Interviewer: The target is the CRISPR-associated endoribonuclease Cas2 from the TACK group, or possibly one domain of it: MQYILVYDVSEDDVRNKLRRLLEDYGAKRIQYSAFTAELEEPQLMEIMQKAERLLRGVNGSLIAIPVCSKDESKRISIGRRMEETTVF

The starting nanobody, numbered sequentially along its chain, is: QVQLVESGGGLVQPGGSLRLSCAASGSAFYFLTVGWYRQAPGEQRESVASMDSSGSTEYADSVKGRFTISRDNAKNTVALQMNSLKPEDTAVYYCHASRLMLFLLQSYWGQGTQVTVSS

Structure prediction before any mutation:
């Protein structure tokens, strides 16, 4: 399943650790604190549990938004090439 | 999101009692697991007591029978009644509110209140 992962973490060092955690699971950055990843539910739960431990003593949140392939292909980014535009 | 403010810490003699209180502001307090952690100098922060949204509680073994967690969802408050206090209970106590689900992790902490148990 494709997910958009969005986080809000108050401490820079913990935010960097969360970013590395997501990248270790193959997530790709789409914004400063937003990533996309192809994950199975057990992997997503592992991420959530590891992120919870990282947030001990630090305010934060992590949201996972499931996205089907059709809706993901409609994503628009400033600076993307025309080949990323979907024709319906 | 959620802001947490603790109160009620202080200096107390061994065998004494204190009541900590935590006021939450922001949204969704009702759905959060609330609790208390403590940290002594040079130690890692440890869980003391927690209560989920259903009212189910858990306590660290070292405080069972002496500490009682409670919550008031109408007032958005969490309390920790601490009885039979010991010198080893000396720590900074932190209010914590969290939610862990498959698609959502939230974690919020207060700034802490000092509890000192000494003669």
């Amino acid at each position: 399943m494709q997910y958009i992962l969005v986080y809000d973490v108050s401490e820079d060092d913990v935010r960097n650790k969360l970013r590395r955690l997501l990248e270790d699971y193959g997530a790709k950055r789409i914004q400063y604190s937003a990533f996309t990843a192809e994950l199975e539910e057990p992997q997503l739960m592992e991420i959530m549990q590891k992120a919870e431990r990282l947030l001990r003593g630090v305010n934060g949140s992590l949201i996972a938004i499931p996205v089907c392939s059709k809706d993901e292909s409609k994503r628009i980014s400033i600076g993307r090439r025309m080949e990323e535009t979907t024709v319906f | 999101q959620v802001q947490l403010v603790e109160s009620g810490g202080g200096l107390v003699q061994p065998g004494g009692s204190l009541r900590l209180s935590c006021a939450a502001s922001g949204s969704a307090f009702y759905f959060l697991t609330v609790g208390w952690y403590r940290q002594a100098p040079g130690e890692q922060r440890e869980s003391v007591a927690s209560m989920d949204s259903s009212g189910s509680t858990e306590y660290a073994d070292s405080v069972k029978g002496r500490f009682t967690i409670s919550r008031d969802n109408a007032k958005n408050t969490v309390a920790l009644q601490m009885n039979s206090l010991k010198p080893e209970d000396t720590a900074v106590y932190y209010c914590h509110a969290s939610r862990l689900m498959l698609f959502l992790l939230q974690s919020y902490w207060g700034q802490g209140t000092q509890v000192t148990v000494s003669s």

Designer: All structures and outcomes here are model predictions, untested by experiment.

Interviewer: The first trial is L100F, in the binder's CDR3, where leucine rests against target M48. Would it tighten or loosen the predicted grip?

Designer: Loosen it. No reliable pose emerges. A rigid ring may fit this helix surface less well than leucine. The starting design remains the reference.

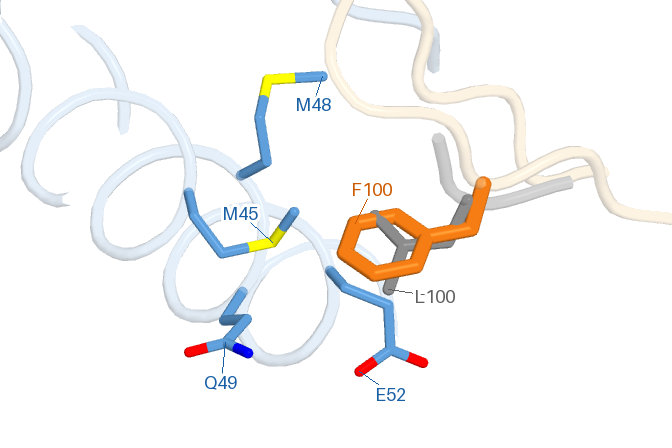
L100F near target M45, M48, Q49 and E52, with the old side chain gray, the new one orange and target residues blue. The close-ups each come from a single predicted structure, whose polar contacts are dashed; the text counts only contacts that most of the models share.

Interviewer: Binder F103 contacts target Y3, L44 and A64, and S107 contacts target L55. Their backbones hydrogen-bond to those of A64 and G60, respectively. F103W+S107D: keep or toss?

Designer: Toss; predicted binding worsens greatly, with no dependable pose. Tryptophan's bulk or aspartate's charge could be responsible.

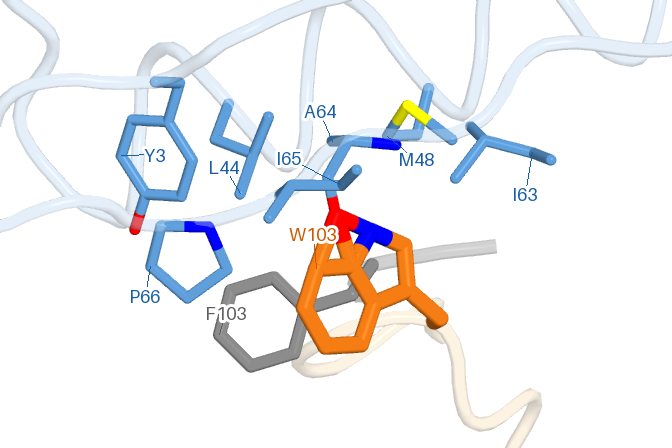
F103W with target Y3, L44, A64 and P66.

Interviewer: Binder L104 leans on target I63. What is the net effect of L104W?

Designer: A large predicted loss, and the binder's placement becomes uncertain. The indole is probably too big to lie beside this target strand.

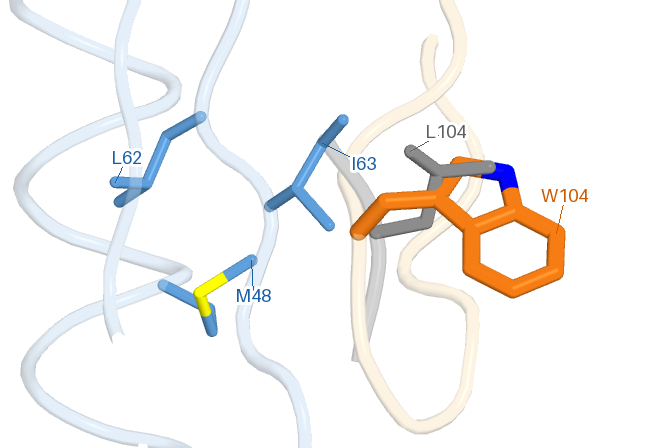
L104W with target M48, L62 and I63.

Interviewer: Binder L102 meets target E41, L44 and M45, while L104 meets I63. What does L102G+L104D do to predicted binding?

Designer: Negative, strongly so, with no credible pose. Glycine removes a hydrophobic side chain and aspartate puts charge beside a nonpolar one; either could hurt.

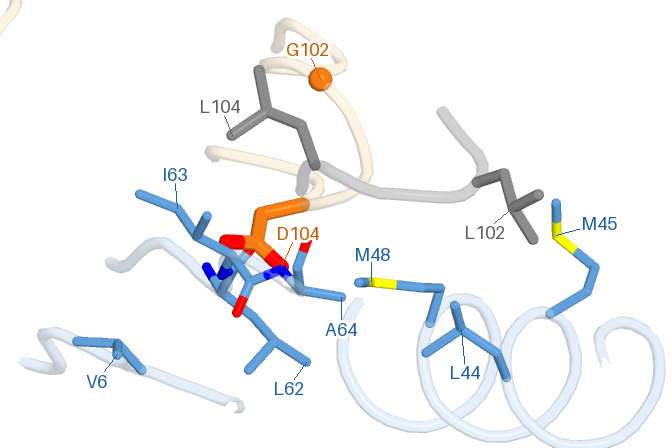
L102G+L104D laid onto the reference's pose, near target L44, M45 and I63.

Interviewer: L102V+F103L alters the binder's contacts with target E41, L44 and M45, and with Y3, L44 and A64. Is predicted binding gained or reduced?

Designer: Gained, and this becomes the reference. V102 retains target L44 and M45. L103 keeps Y3 and A64, backbone bond included, and trades L44 for P66. Binder L100 also picks up M45. Smaller side chains may let the loop settle better, but this trial cannot divide the credit.

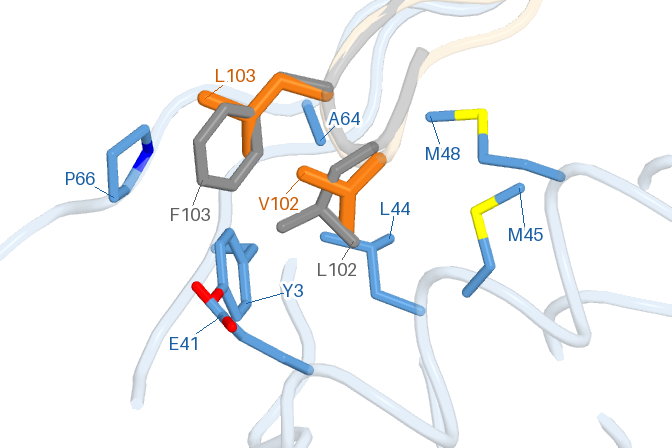
L102V+F103L with target Y3, L44, M45, A64 and P66.

Interviewer: Binder Y108 only grazes target N59. Would Y108T tighten or loosen the predicted grip?

Designer: Loosen it drastically, leaving no reliable pose. So faint a contact doesn't explain that; perhaps the ring supports the binder's own loop.

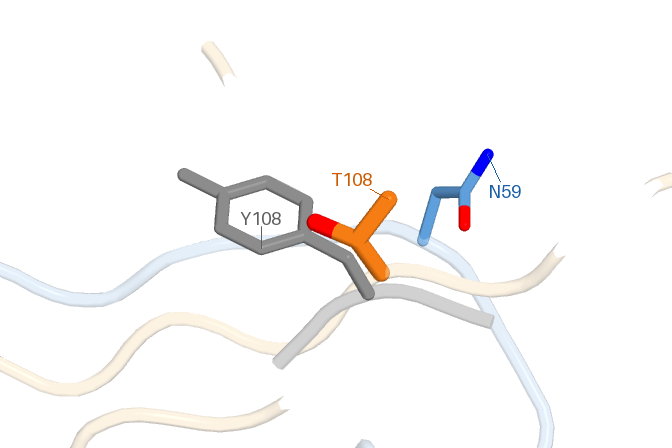
Y108T beside target N59.

Interviewer: Binder L100 now touches target M45 and M48. L105 nestles among target A51, E52, L55 and L62, sharing a backbone hydrogen bond with L62. L100Y+L105F: keep or toss?

Designer: Toss; predicted binding falls sharply and the pose is unresolved. A ring at 100 has already fared poorly, and another may crowd the site around 105.

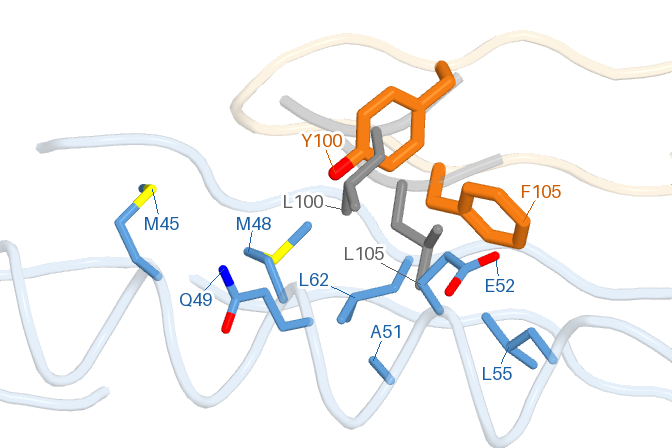
L100Y+L105F with target M45, M48, E52, L55 and L62.

Interviewer: What is the net effect of V102Y+L105F, replacing the valine on target L44 and M45 and that same leucine by L55 and L62?

Designer: A large predicted loss, again without a trustworthy pose. The shared L105F is a suspect, but neither trial isolates it.

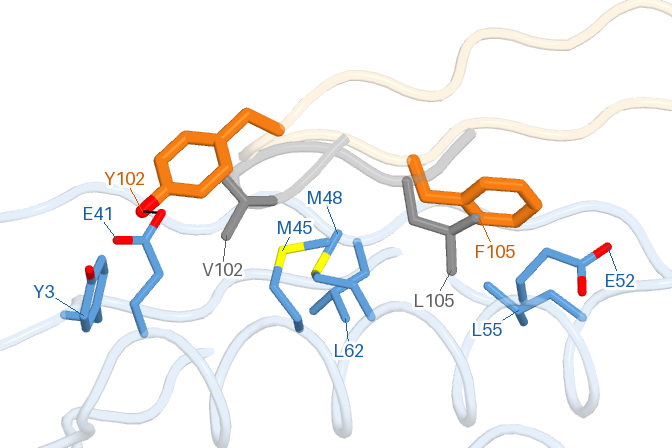
V102Y+L105F with target E41, M45, L55 and L62.

Interviewer: Binder L100 and V102 together cover target L44, M45 and M48. What is the predicted effect of L100H+V102Q?

Designer: Negative. H100 contacts target E52 instead, and Q102 just brushes E41 and M48. Binder L103 loses Y3, and framework W109 loses its hydrogen bond to the L55 backbone. Binder L105 gains M48 and S107 bonds to the L55 and V58 backbones, but these apparently cannot offset putting polar groups on a greasy patch.

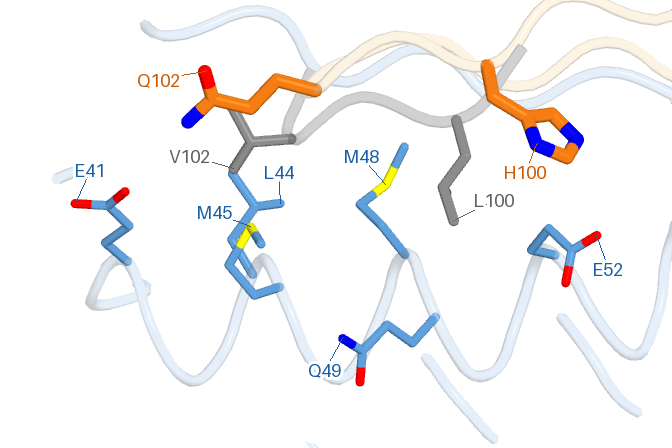
L100H+V102Q with target E41, L44, M45, M48 and E52.

Interviewer: L105E replaces the leucine among target A51, E52, L55 and L62. Is predicted binding gained or reduced?

Designer: Greatly reduced, and no convincing pose remains. A carboxylate would probably shed water to enter this nonpolar site, and face repulsion from E52.

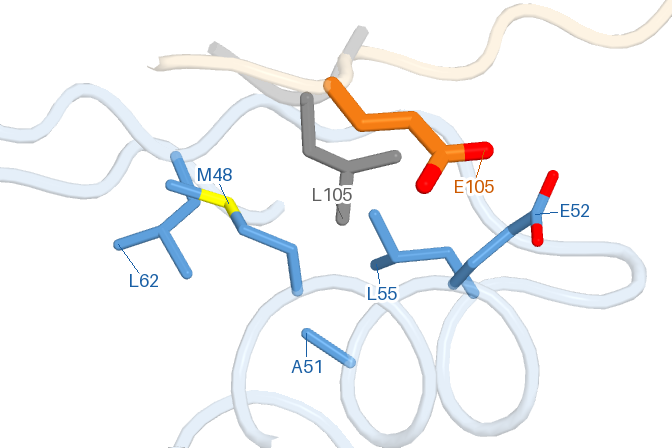
L105E laid onto the reference's pose, near target A51, E52, L55 and L62.

Interviewer: Binder S98, in CDR3, hardly reaches target E52. Would S98G tighten or loosen the predicted grip?

Designer: Tighten it, so S98G joins the reference. Glycine makes no consistent target contact, but binder L100 now lies against E52. Extra room or backbone freedom may help the loop seat itself.

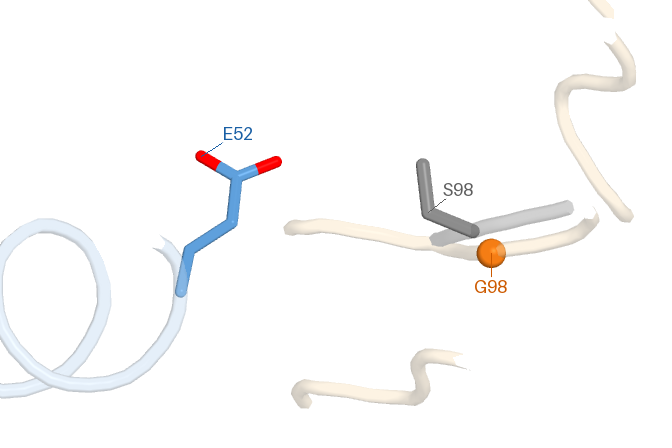
S98G near target E52.

Interviewer: Y108F changes the tyrosine that grazes target N59. Keep or toss?

Designer: Either. Predicted binding is about the same, so the reference keeps tyrosine. Phenylalanine skims N59 too. Given the threonine result, the ring seems to matter more than the hydroxyl.

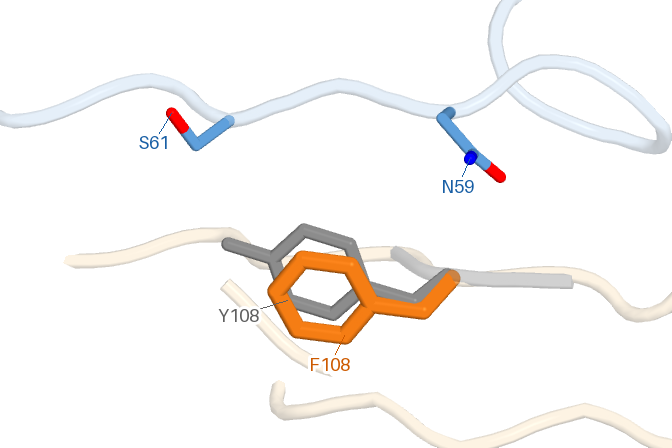
Y108F with target N59 and S61.

Interviewer: Binder S107 touches target L55 and forms a backbone hydrogen bond with G60. What is the net effect of S107P?

Designer: A large predicted loss, with no settled pose. Proline lacks an amide hydrogen and restricts the backbone, which likely disrupts the pairing with G60.

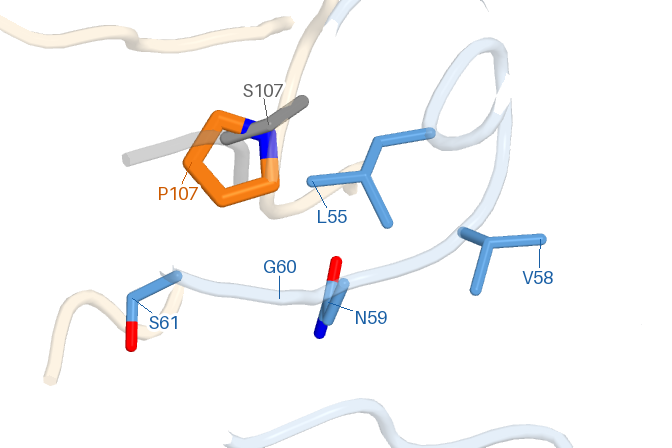
S107P laid onto the reference's pose, near target L55, N59 and G60.

Interviewer: And L104V, where the binder's leucine rests on target I63? The predicted effect?

Designer: Neutral, roughly, and the reference stands. V104 gives up I63 and only skims target M48 and L62, while binder L100 loses E52. The I63 contact looks dispensable, although this position apparently cannot take tryptophan's bulk.

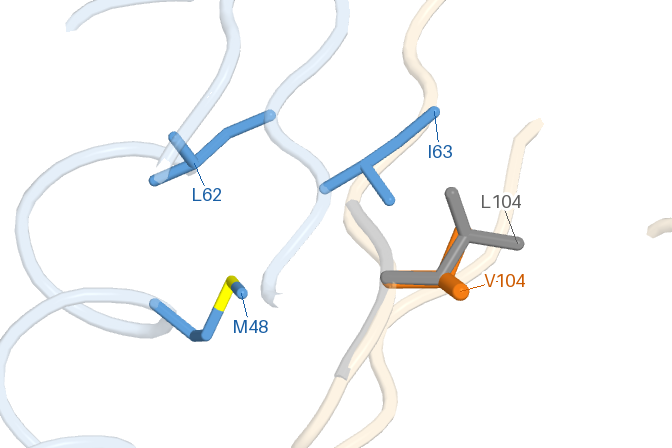
L104V with target M48, L62 and I63.

Interviewer: L105V changes the side chain among target A51, E52, L55 and L62. Is predicted binding gained or reduced?

Designer: Reduced. Valine keeps E52, L55, L62 and the backbone bond, but exchanges A51 for M48; binder L100 adds target Q49. The shorter side chain probably fills the site less completely.

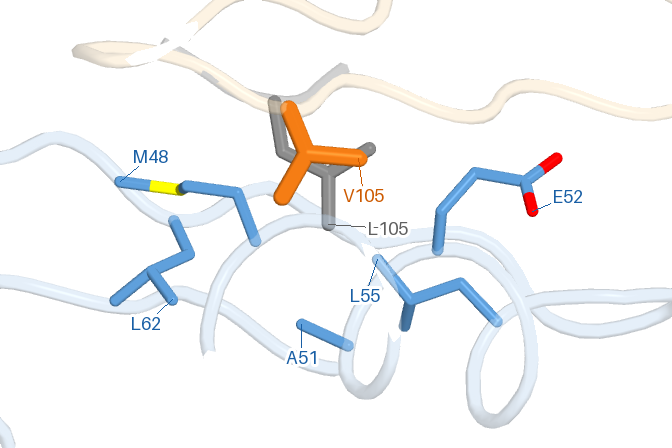
L105V with target M48, A51, E52, L55 and L62.

Interviewer: Binder L103 now contacts target A64 and P66, with its backbone bonded to A64. Would L103I tighten or loosen the predicted grip?

Designer: Loosen it. Isoleucine holds A64 and the bond but loses P66, and binder L104 slips off target I63. The two are isomers, so branching closer to the backbone presumably spoils the fit.

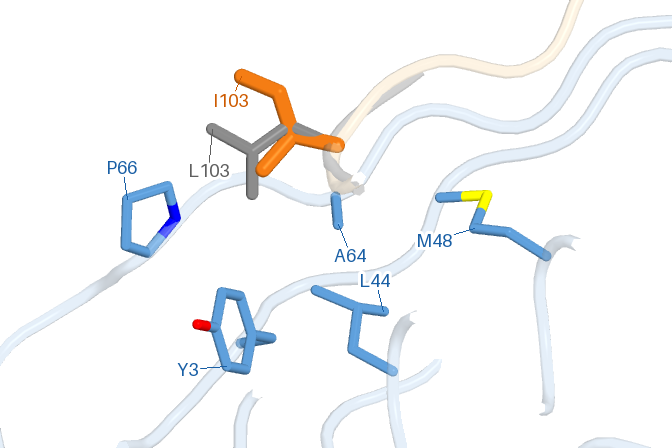
L103I with target Y3, L44, A64 and P66.

Interviewer: Binder L100 spans target M45, M48 and E52, and L104 touches I63. L100V+L104V: keep or toss?

Designer: Toss; predicted binding worsens. V100 keeps M48 and E52 but misses M45, and V104 lightly touches target M48 and L62. Since L104V alone changes little, the shorter reach at 100 is the likelier cause.

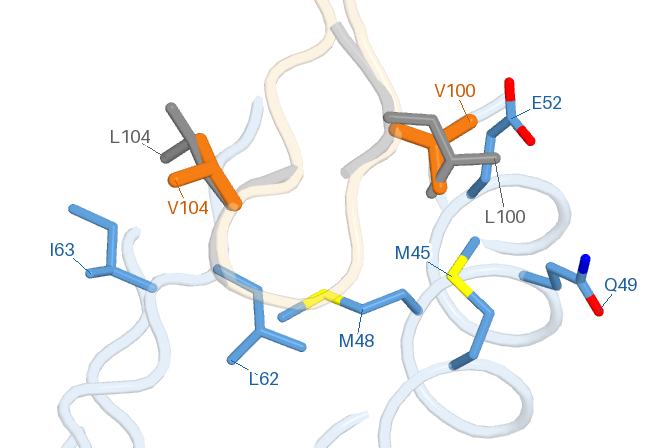
L100V+L104V with target M45, M48, E52, L62 and I63.

Interviewer: In the current reference, binder V102 sits against target E41, L44 and M45. What is the net effect of V102L?

Designer: A predicted gain, so the starting leucine returns to the reference. It touches the same three residues, while binder L100 loses M45 and L104 loses I63. Those contacts don't explain the gain, though leucine may cover the patch more fully. This suggests that F103L drove the earlier paired improvement.

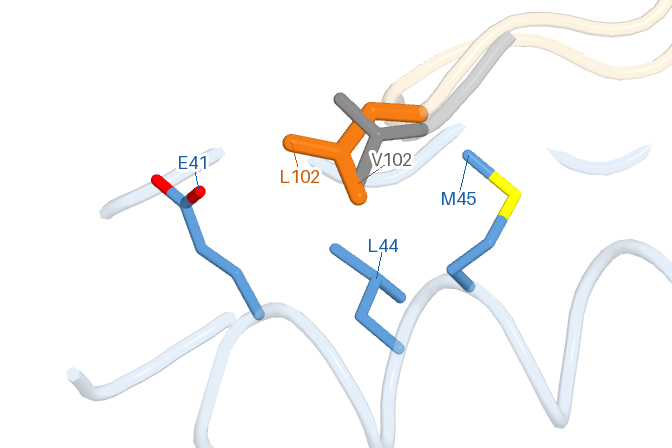
V102L with target E41, L44 and M45.

Interviewer: Which design is best overall?

Designer: That last one, the starting nanobody with S98G+F103L. It has a confidently modelled interface and far better predicted binding than the start: QVQLVESGGGLVQPGGSLRLSCAASGSAFYFLTVGWYRQAPGEQRESVASMDSSGSTEYADSVKGRFTISRDNAKNTVALQMNSLKPEDTAVYYCHAGRLMLLLLQSYWGQGTQVTVSS

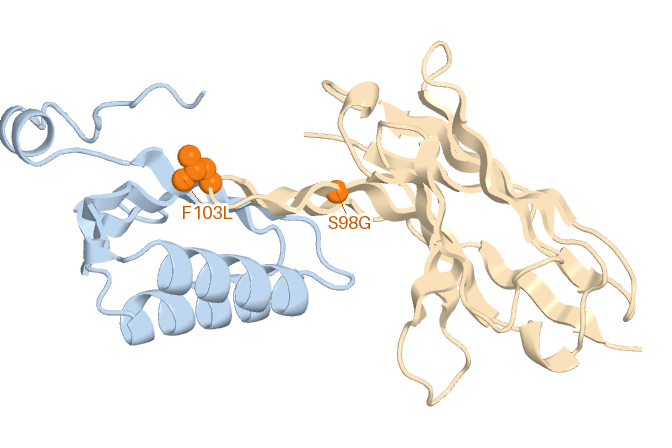
The final complex, target pale blue and binder pale orange, with side chains that differ from the start as orange spheres.

Interviewer: What does this target want from a binder?

Designer: The predictions favor a CDR3 that pairs its backbone with a target strand and lays leucines against the neighboring helix. Binder L103, L105 and S107 make backbone bonds to target A64, L62 and G60. Framework W109 extends the interface, lying along target R56, G57 and V58 and hydrogen-bonding with L55 and N59, though it is never varied.

Leucine is favored at four binder positions: 100 against target M48 and E52; 102 against E41, L44 and M45; 103 against A64 and P66; and 105 among A51, E52, L55 and L62. Around them, the predictions prefer glycine at 98, leucine or valine at 104, and an aromatic ring at 108.

They argue against rings at 100, tryptophan at 104, isoleucine at 103, valine or glutamate at 105, proline at 107 and threonine at 108. Other bulky, polar or charged replacements in this stretch also look unfavorable, but that evidence comes only from paired substitutions.